# Substitutions in a minibinder against a colicin D domain-containing protein

The starting design was a 69-residue, three-helix minibinder against a colicin D domain-containing protein from Haloferacaceae.

Target sequence: MGDRHRNSGASTPEKFKHASDFGVSGSWNKENKQKFKRALIDHITDSDTIVIDGTYHNKPVIHLFNTVTNNNVITSQSGEFISGWALSEDQKKHITTTGDL

Starting design: NFIFDIAEENPGRSEEEYAKLFKKKFDEEIAKIKKESGDKKKVKKLRRKERKKFKFLKIILNLLKSLDQ

Backbone model:
């Protein structure tokens, strides 16, 4: 491990932070990573999931928003996972009107 | 969802190779429907589902890769 600066996401992956919203509870380990990957694929391929081109923290992203569960998955424009969680009503209103979070 | 299973059983494949594997699986499922019932509406519905999943193929593969280290 080389010299590095402290990063707020270094101890627990930001990617796993809200996995319980997708039905995956517990620690970040091999088993739960596989469960989370499956849950994310199920989310993306669900018929109620829509694509919203927008922003997240002022960066261009794709929102994959499920109108039934209110779960949103955020990817880079190439599909790399950034984050995902169950949106509040205010967040849902915001992304469906402006595409911004 | 057989997309996740195929990706996990066949790591390190190109996008084109995954597309072939997914299509093979869809063709097998369609062949099963034709053999068992011949329900043309079921076949059409499954072909539409196939098209939607191929639309998201690149995003799905890049997402899975980004979660693996």
């Amino acid at each position: 491990m080389g010299d590095r600066h402290r990063n707020s996401g270094a101890s627990t992956p930001e990617k796993f932070k809200h996995a319980s919203d997708f039905g995956v509870s517990g620690s970040w380990n091999k088993e739960n990573k596989q469960k989370f990957k499956r849950a994310l694929i199920d989310h993306i391929t669900d018929s109620d999931t829509i694509v919203i081109d927008g922003t997240y923290h002022n960066k261009p992203v794709i929102h994959l928003f499920n109108t039934v569960t209110n779960n949103n998955v955020i990817t880079s424009q190439s599909g790399e996972f950034i984050s995902g969680w169950a949106l509040s009503e205010d967040q849902k209103k915001h992304i469906t009107t402006t595409g911004d979070l | 969802n057989f997309i996740f299973d195929i990706a996990e059983e066949n790591p390190g494949r190109s996008e084109e190779e995954y597309a072939k594997l997914f299509k093979k699986k869809f063709d097998e499922e369609i062949a099963k429907i034709k053999k068992e019932s011949g329900d043309k509406k079921k076949v059409k519905k499954l072909r539409r589902k196939e098209r939607k999943k191929f639309k998201f193929l690149k995003i799905i593969l890049n997402l899975l890769k980004s979660l693996d280290q």

All structures and binding effects were predicted by evaluating modelled interfaces, and none was measured.

Binder helices 1 and 3 lay against the target helix spanning Lys33 to Thr45. Helix 1 offered Ile3 and Phe4 to target Ile41, and acidic side chains to target Lys37 and Arg38. Helix 3 presented a hydrophobic stripe from Phe56 to Leu67 and also met the target's Ser78–Phe81 loop. Each mutant was built on the template, meaning the best design so far.

## S37T, K42L and F56Y

Binder Ser37 and Lys42 made no lasting contact, while Phe56 rested on target Ile44 and Val51. The mutant's predicted affinity exceeded the starting design's, making it the template. Tyr56 kept only Val51 and the other two stayed off the interface, so the contacts did not explain the gain.

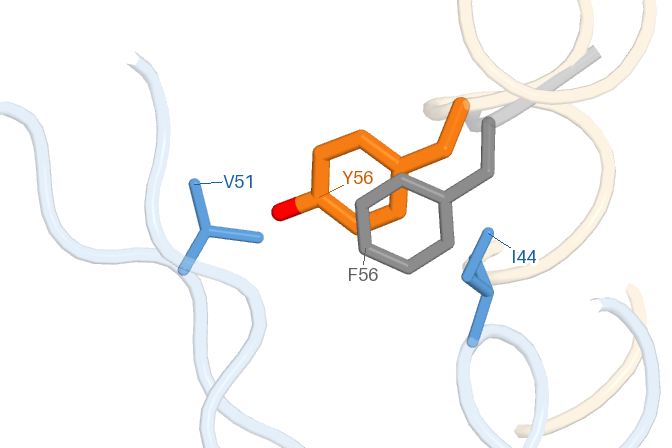
F56Y beside target Ile44 and Val51, with the old side chain gray, the new one orange and target residues blue. Here and below, any dashes link polar atoms that lie close in one sampled model; a bond that most other predictions lack is treated as absent in the text.

## L63A

Binder Leu63 sat against target Leu40 and Phe81, with a backbone hydrogen bond to Gly79. Modelled binding trailed the template's by a wide margin. The mutant could not be placed reliably, probably because a methyl group cannot fill this hydrophobic site.

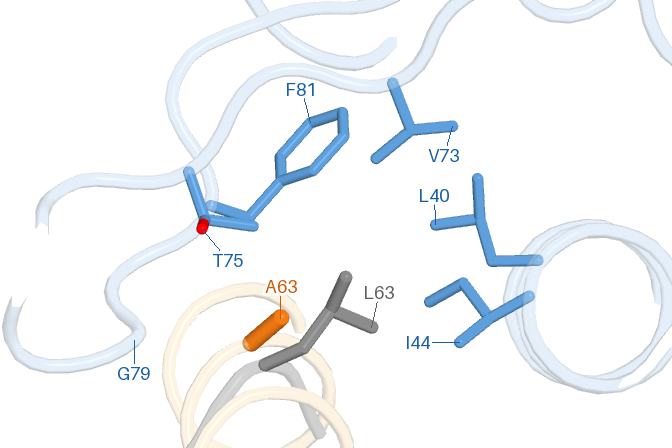
L63A among target Leu40, Gly79 and Phe81.

## N62D and L64M

Binder Asn62 touched target Ser78 and Gly79, hydrogen-bonding to the Ser78 backbone, and binder Leu64 touched target Lys37 and Ile41. Together the substitutions shifted predicted binding sharply for the worse. Met64 kept both partners, but Asp62 lost Ser78 and binder Ile3 left Ile41. Aspartate's inability to donate a side-chain hydrogen bond may have contributed.

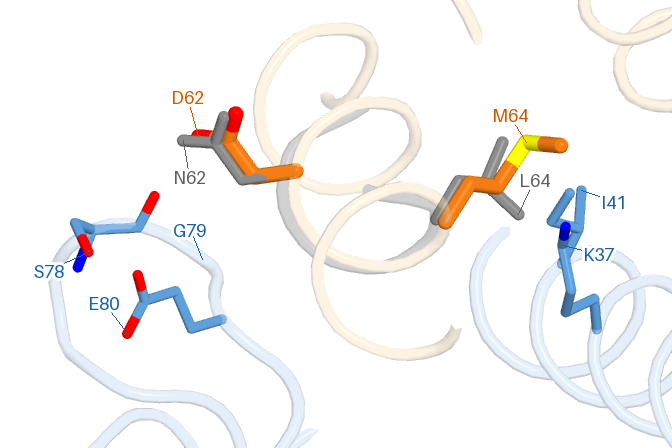
N62D and L64M near target Lys37, Ile41, Ser78 and Gly79.

## F4L

In the template, binder Phe4 lay across target Gln34, Lys37 and Arg38. If tested, this mutant would be expected to come out behind. Leu4 touched target Arg38 and Ile41, while binder Asp5 and Glu8 lost their salt bridges. Those neighbouring losses may have mattered more than the ring itself.

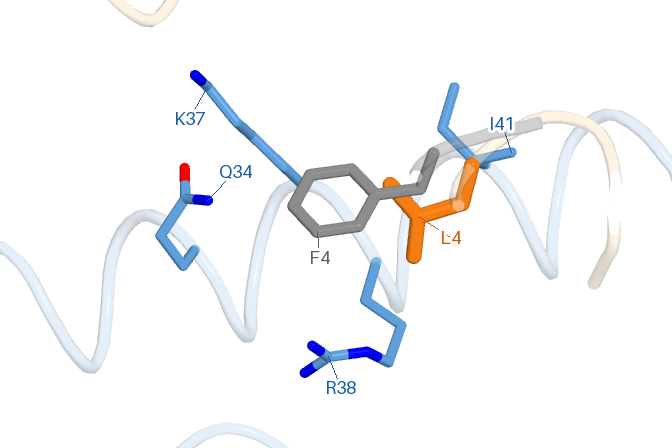
F4L against target Gln34, Lys37, Arg38 and Ile41.

## L63I

Binder Leu63, which met target Leu40, Gly79 and Phe81, became its isomer. Computed affinity fell below the template's. Ile63 kept Leu40 and Phe81 and added target Ile44 and Thr75, but lost the Gly79 hydrogen bond. Branching close to the backbone perhaps disturbed that pairing.

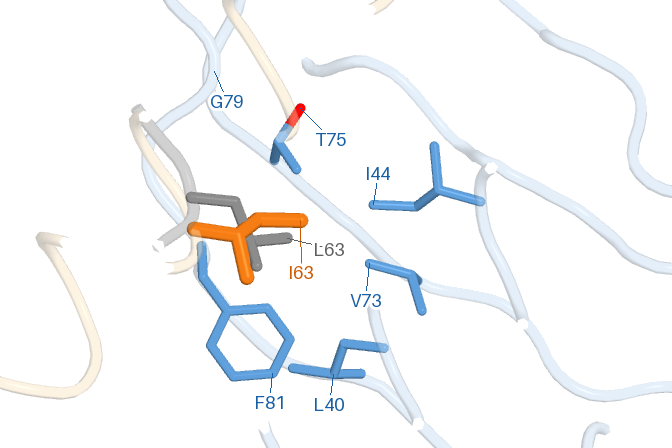
L63I among target Leu40, Ile44, Thr75, Gly79 and Phe81.

## S66A

Binder Ser66 touched target Glu80 and hydrogen-bonded to the Phe81 backbone and, through its own backbone, to Lys15. Predicted binding lagged far behind the template's. Ala66 held no stable contact, and binder Asn62, Leu63 and Leu67 each lost an interaction with the target loop. The hydroxyl apparently secured this whole stretch.

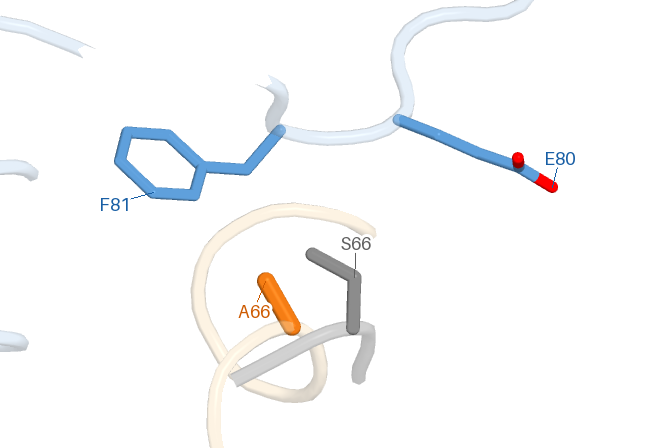
S66A beside target Glu80 and Phe81.

## K53F

Binder Lys53 leaned on target Thr45. The substitution shifted modelled binding favorably and was kept. Phe53 reached target Ile41 as well, binder Lys49 and Lys52 engaged Thr45, and binder Tyr56 met target Ile44. Better hydrophobic coverage likely outweighed the polar contacts lost by binder Asn1 and Asp5.

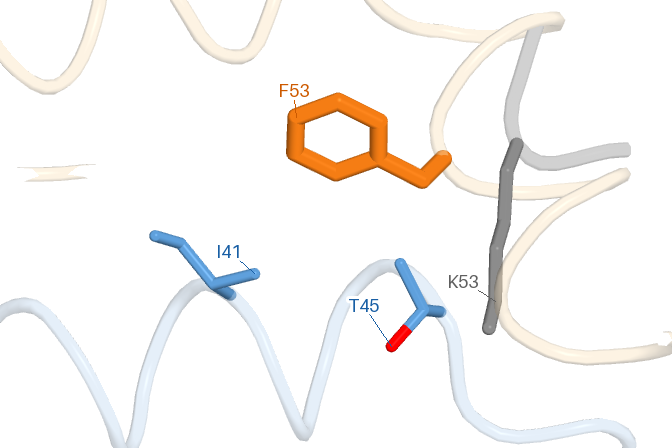
K53F against target Ile41 and Thr45.

## F53Y, I60A and Q69R

Binder Phe53 and Ile60 together covered target Ile41, Ile44 and Thr45, while Gln69 grazed target Lys15. The mutant was predicted to finish far behind the template. Tyr53 kept only Thr45, Ala60 scarcely reached the isoleucines, Arg69 was unengaged, and binder Lys49 and Lys52 lost Thr45. Reduced hydrophobic packing was a plausible cause, though no substitution was isolated.

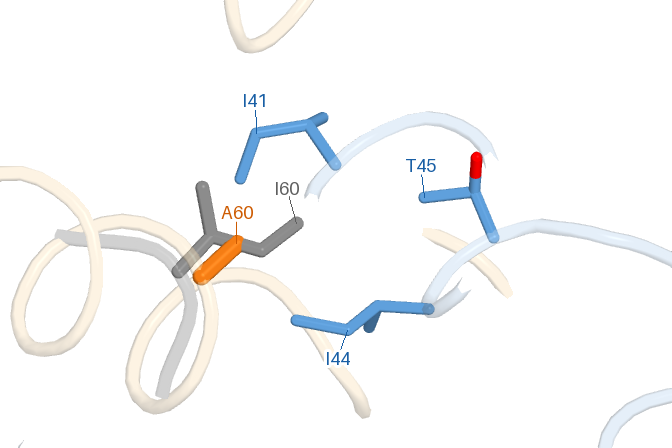
I60A near target Ile41, Ile44 and Thr45.

## I3T and F4L

Binder Ile3 and Phe4 both touched target Ile41, and Phe4 also spanned target Gln34, Lys37 and Arg38. Predicted affinity rose above the template's, and both substitutions were carried forward. Thr3 only brushed Ile41, Leu4 kept the other three partners, and binder Asp5 and Glu8 regained their salt bridges. F4L had cost those bridges earlier, suggesting that its effect depended on the surrounding sequence.

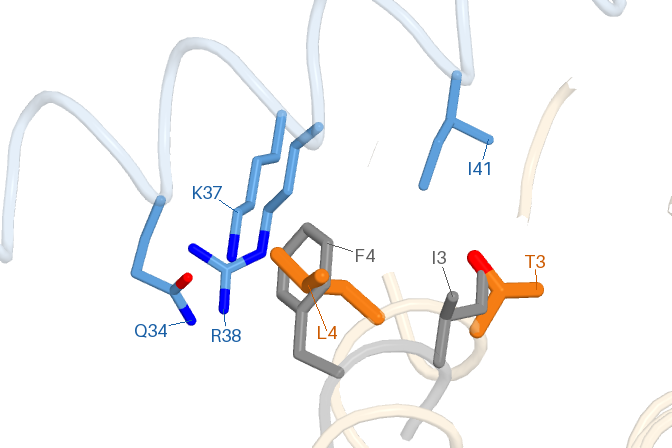
I3T and F4L against target Gln34, Lys37, Arg38 and Ile41.

## F54L and L63M

Binder Phe54 had no regular partner, whereas Leu63 met target Leu40, Gly79 and Phe81. Computed binding resembled that of the template, which was retained. Leu54 stayed uninvolved, and Met63 preserved leucine's contacts while adding target Ile44. Flexible, unbranched methionine seemed to fit without straining the backbone hydrogen bond.

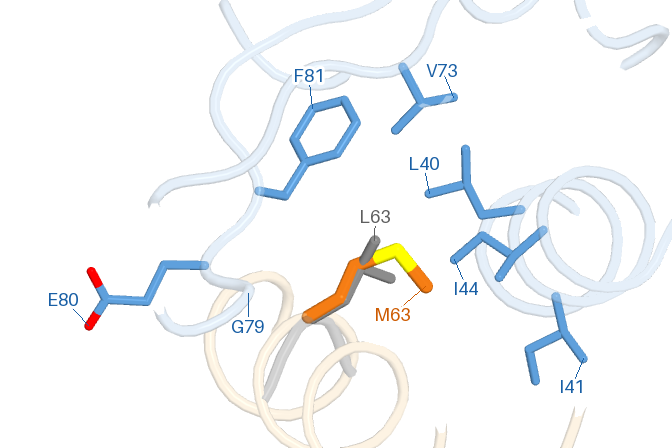
L63M among target Leu40, Ile44, Gly79 and Phe81.

## K49L and L67H

Binder Lys49 hydrogen-bonded to target Thr45, and Leu67 nestled among target Lys15, Lys37 and Phe81. The pair greatly weakened predicted binding. No dependable arrangement emerged, so new contacts could not be assigned. Losing the hydrogen bond, putting polar histidine against Phe81, or both could have been responsible.

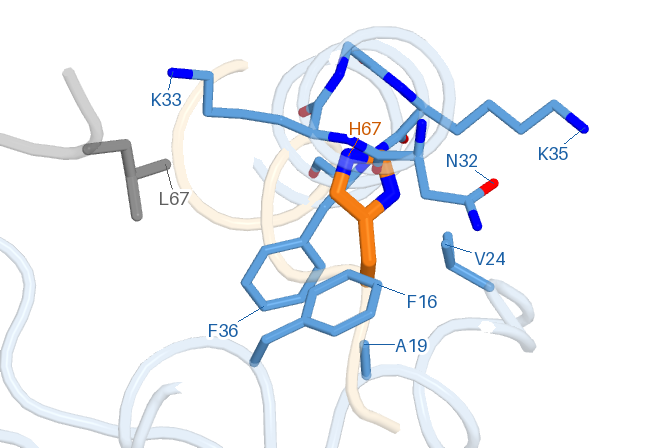
L67H laid onto the template's pose, near target Phe16, Lys33 and Phe36.

## L63Y

Tyrosine replaced binder Leu63 beside target Leu40, Gly79 and Phe81. In a test, this mutant would be expected to fall far short of the template. Tyr63 kept those partners, hydrogen-bonded to the Leu40 backbone and added target Ile41, Ile44, Val73 and Thr75. However, binder Lys49 and Lys52 lost Thr45. The bulky, polar-tipped ring may have crowded the site and displaced the helix.

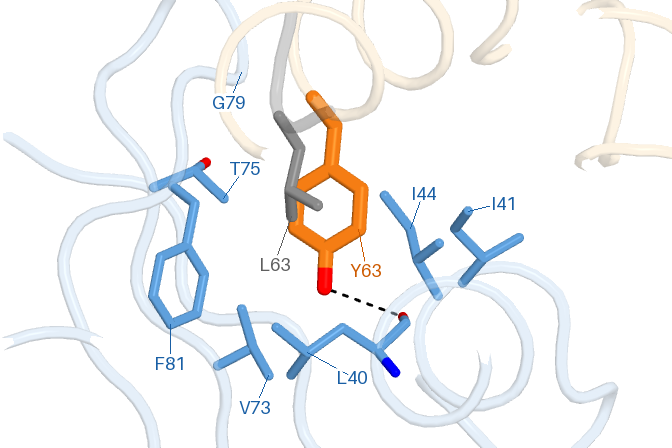
L63Y among target Leu40, Ile44, Val73, Thr75 and Phe81.

## N1D, E16K and L63M

Binder Asn1 touched target Arg38 and hydrogen-bonded to Asp42. Binder Glu16 was unengaged, and Leu63 occupied the target's Leu40–Phe81 site. Modelled affinity roughly equalled the template's, so nothing was adopted. Asp1 bonded to Arg38 through its backbone but sat near like-charged Asp42, effects that perhaps cancelled. Lys16 remained free, and Met63 again added target Ile44.

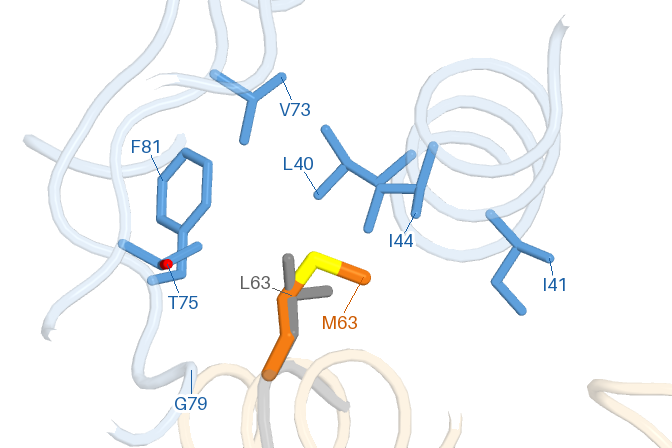
L63M near target Leu40, Ile44 and Phe81.

## I59L and L63M

Binder Ile59 and Leu63 both met target Gly79, with Leu63 also against target Leu40 and Phe81. Predicted binding was similar to the template's, and the template stood. Leu59 kept Gly79, and Met63 added target Ile44 to the existing contacts, consistent with two conservative exchanges.

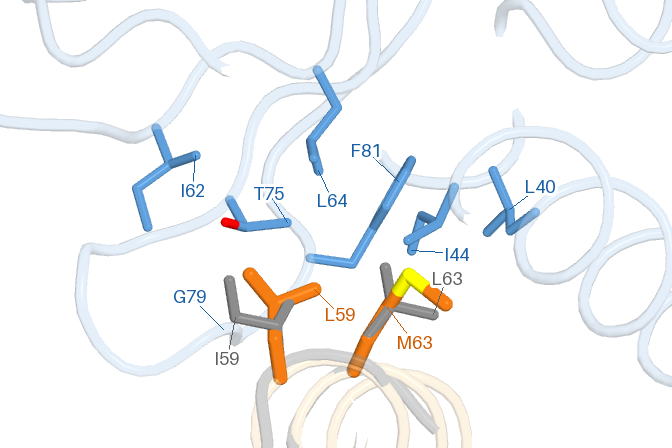
I59L and L63M among target Leu40, Ile44, Gly79 and Phe81.

## K52S and L63S

Binder Lys52 touched target Thr45 and hydrogen-bonded to the Asp46 and Thr49 backbones, while Leu63 covered target Leu40 and Phe81. The serines moved computed binding steeply downward. Ser52 only skimmed the target, and Ser63 kept just its backbone bond to target Gly79. Binder Glu8 also lost its salt bridge. The Gly79 bond apparently could not compensate for the missing side-chain contacts.

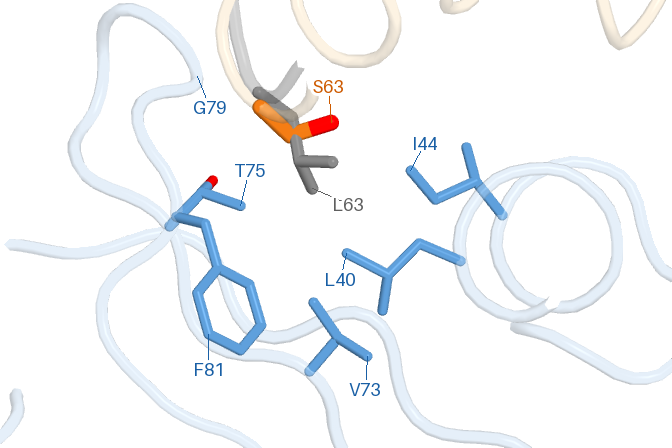
L63S among target Leu40, Gly79 and Phe81.

## N62Q and Q69S

Binder Asn62 touched target Gly79 and hydrogen-bonded to Ser78, while Gln69 grazed target Lys15. The mutant was expected to come out level with the template and was not kept. Ser69 remained marginal. Gln62 lost the hydrogen bond but lay along target Ser78, Gly79 and Glu80, suggesting that a neutral amide could manage without it.

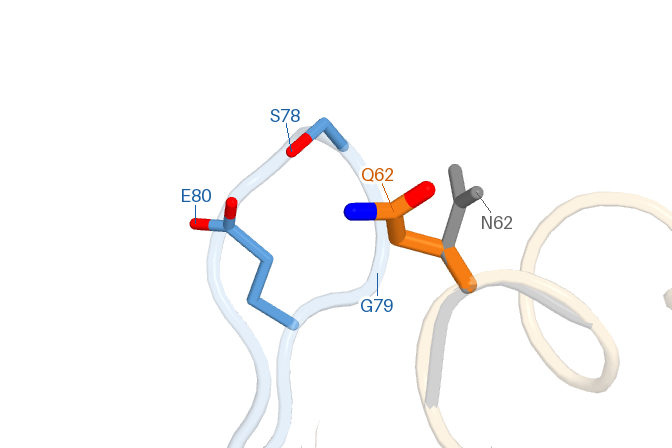
N62Q beside target Ser78, Gly79 and Glu80.

## T3W, L64V and S66M

On the binder, Thr3 brushed target Ile41, Leu64 touched target Lys37 and Ile41, and Ser66 hydrogen-bonded to target Lys15 and Phe81. Predicted affinity dropped far below the template's. Trp3 gained Ile41, Val64 lost it, and Met66 touched its partners without hydrogen bonds. The helix 1 salt bridges and the bond to target Gly79 also vanished. The loop disruption echoed S66A, although any of the three could have contributed.

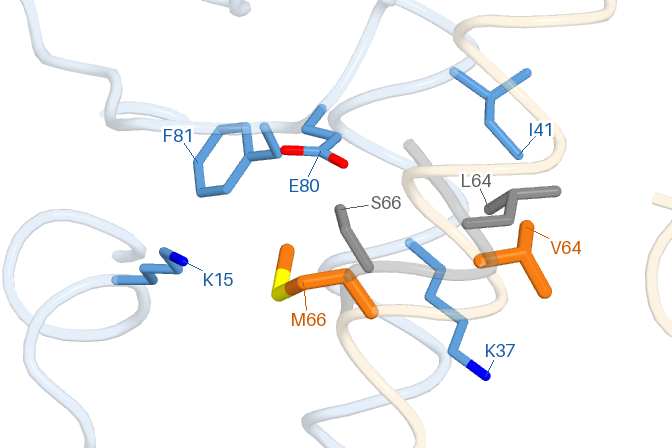
L64V and S66M near target Lys15, Lys37, Ile41 and Phe81.

## K52D, F53M and Q69H

Binder Lys52 engaged target Thr45, Asp46 and Thr49, Phe53 covered target Ile41 and Thr45, and Gln69 grazed target Lys15. Modelled binding was much weaker than the template's. Asp52 and His69 made no persistent contact, and Met53 hardly reached Thr45. Lost packing and an acid placed near Asp46 may both have hurt.

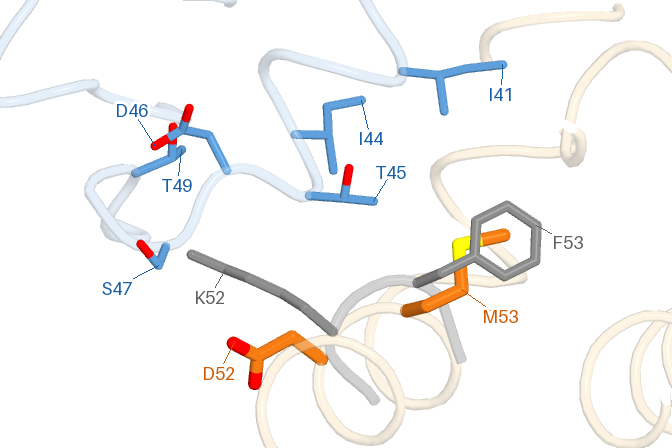
K52D and F53M near target Ile41, Thr45, Asp46 and Thr49.

## A7F, K23R and I59L

Binder Ala7 and Lys23 were unengaged, and Ile59 rested on target Gly79. These substitutions shifted predicted binding favorably and were adopted. Phe7 brushed target Ile41, Arg23 stayed free, and Leu59 moved onto the target's Leu64. Binder Glu8 lost its salt bridge, and Leu67 left target Lys15. New hydrophobic contact may have helped, but I59L had brought no gain alongside L63M, so the cause remained uncertain.

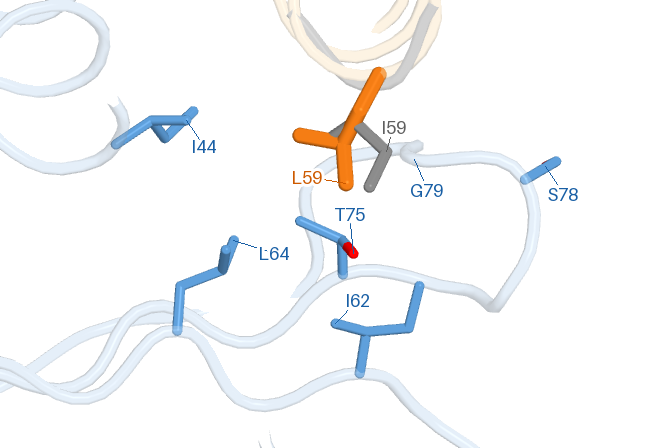
I59L near target Ile62, Leu64 and Gly79.

## The final design

This last mutant was the best overall, with predicted binding far stronger than the starting design's. It carried I3T, F4L, A7F, K23R, S37T, K42L, K53F, F56Y and I59L, and its interface was modelled with confidence.

Final sequence: NFTLDIFEENPGRSEEEYAKLFRKKFDEEIAKIKKETGDKKLVKKLRRKERKFFKYLKLILNLLKSLDQ

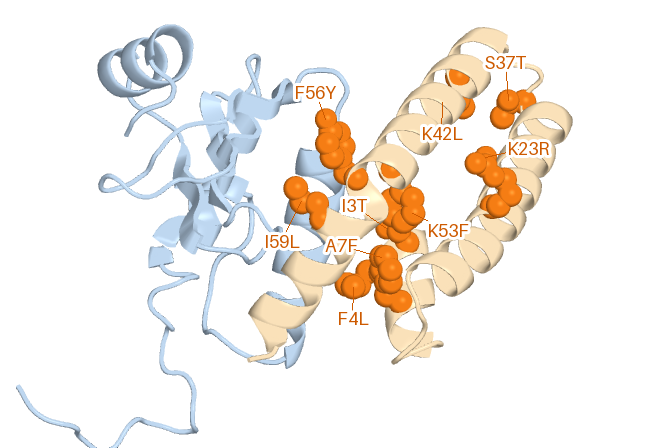
The final complex, with the target pale blue, the binder pale orange and side chains changed from the start as orange spheres.

## What this target wants

The predictions favored a hydrophobic helix 3 face over target Leu40, Ile41, Ile44 and Phe81. Binder position 63 suited leucine or methionine, and phenylalanine improved on lysine at 53. Binder Ile60, Leu64 and Leu67 seemed worth keeping, though they were changed only in combinations.

Around that face, the models favored polar anchors: binder Ser66 on the target Phe81 backbone, the backbone bond from position 63 to target Gly79, and probably a neutral amide at 62 and lysines at 49 and 52. On helix 1, Leu4 did well alongside Thr3, with Asp5 paired to target Arg38.

The predictions argued against small, beta-branched or tyrosine side chains at binder position 63, loss of the Ser66 hydroxyl and, less certainly, acids at 52 or 62. Extra contacts brought no predicted benefit when they came at the expense of the hydrogen bonds to the target loop.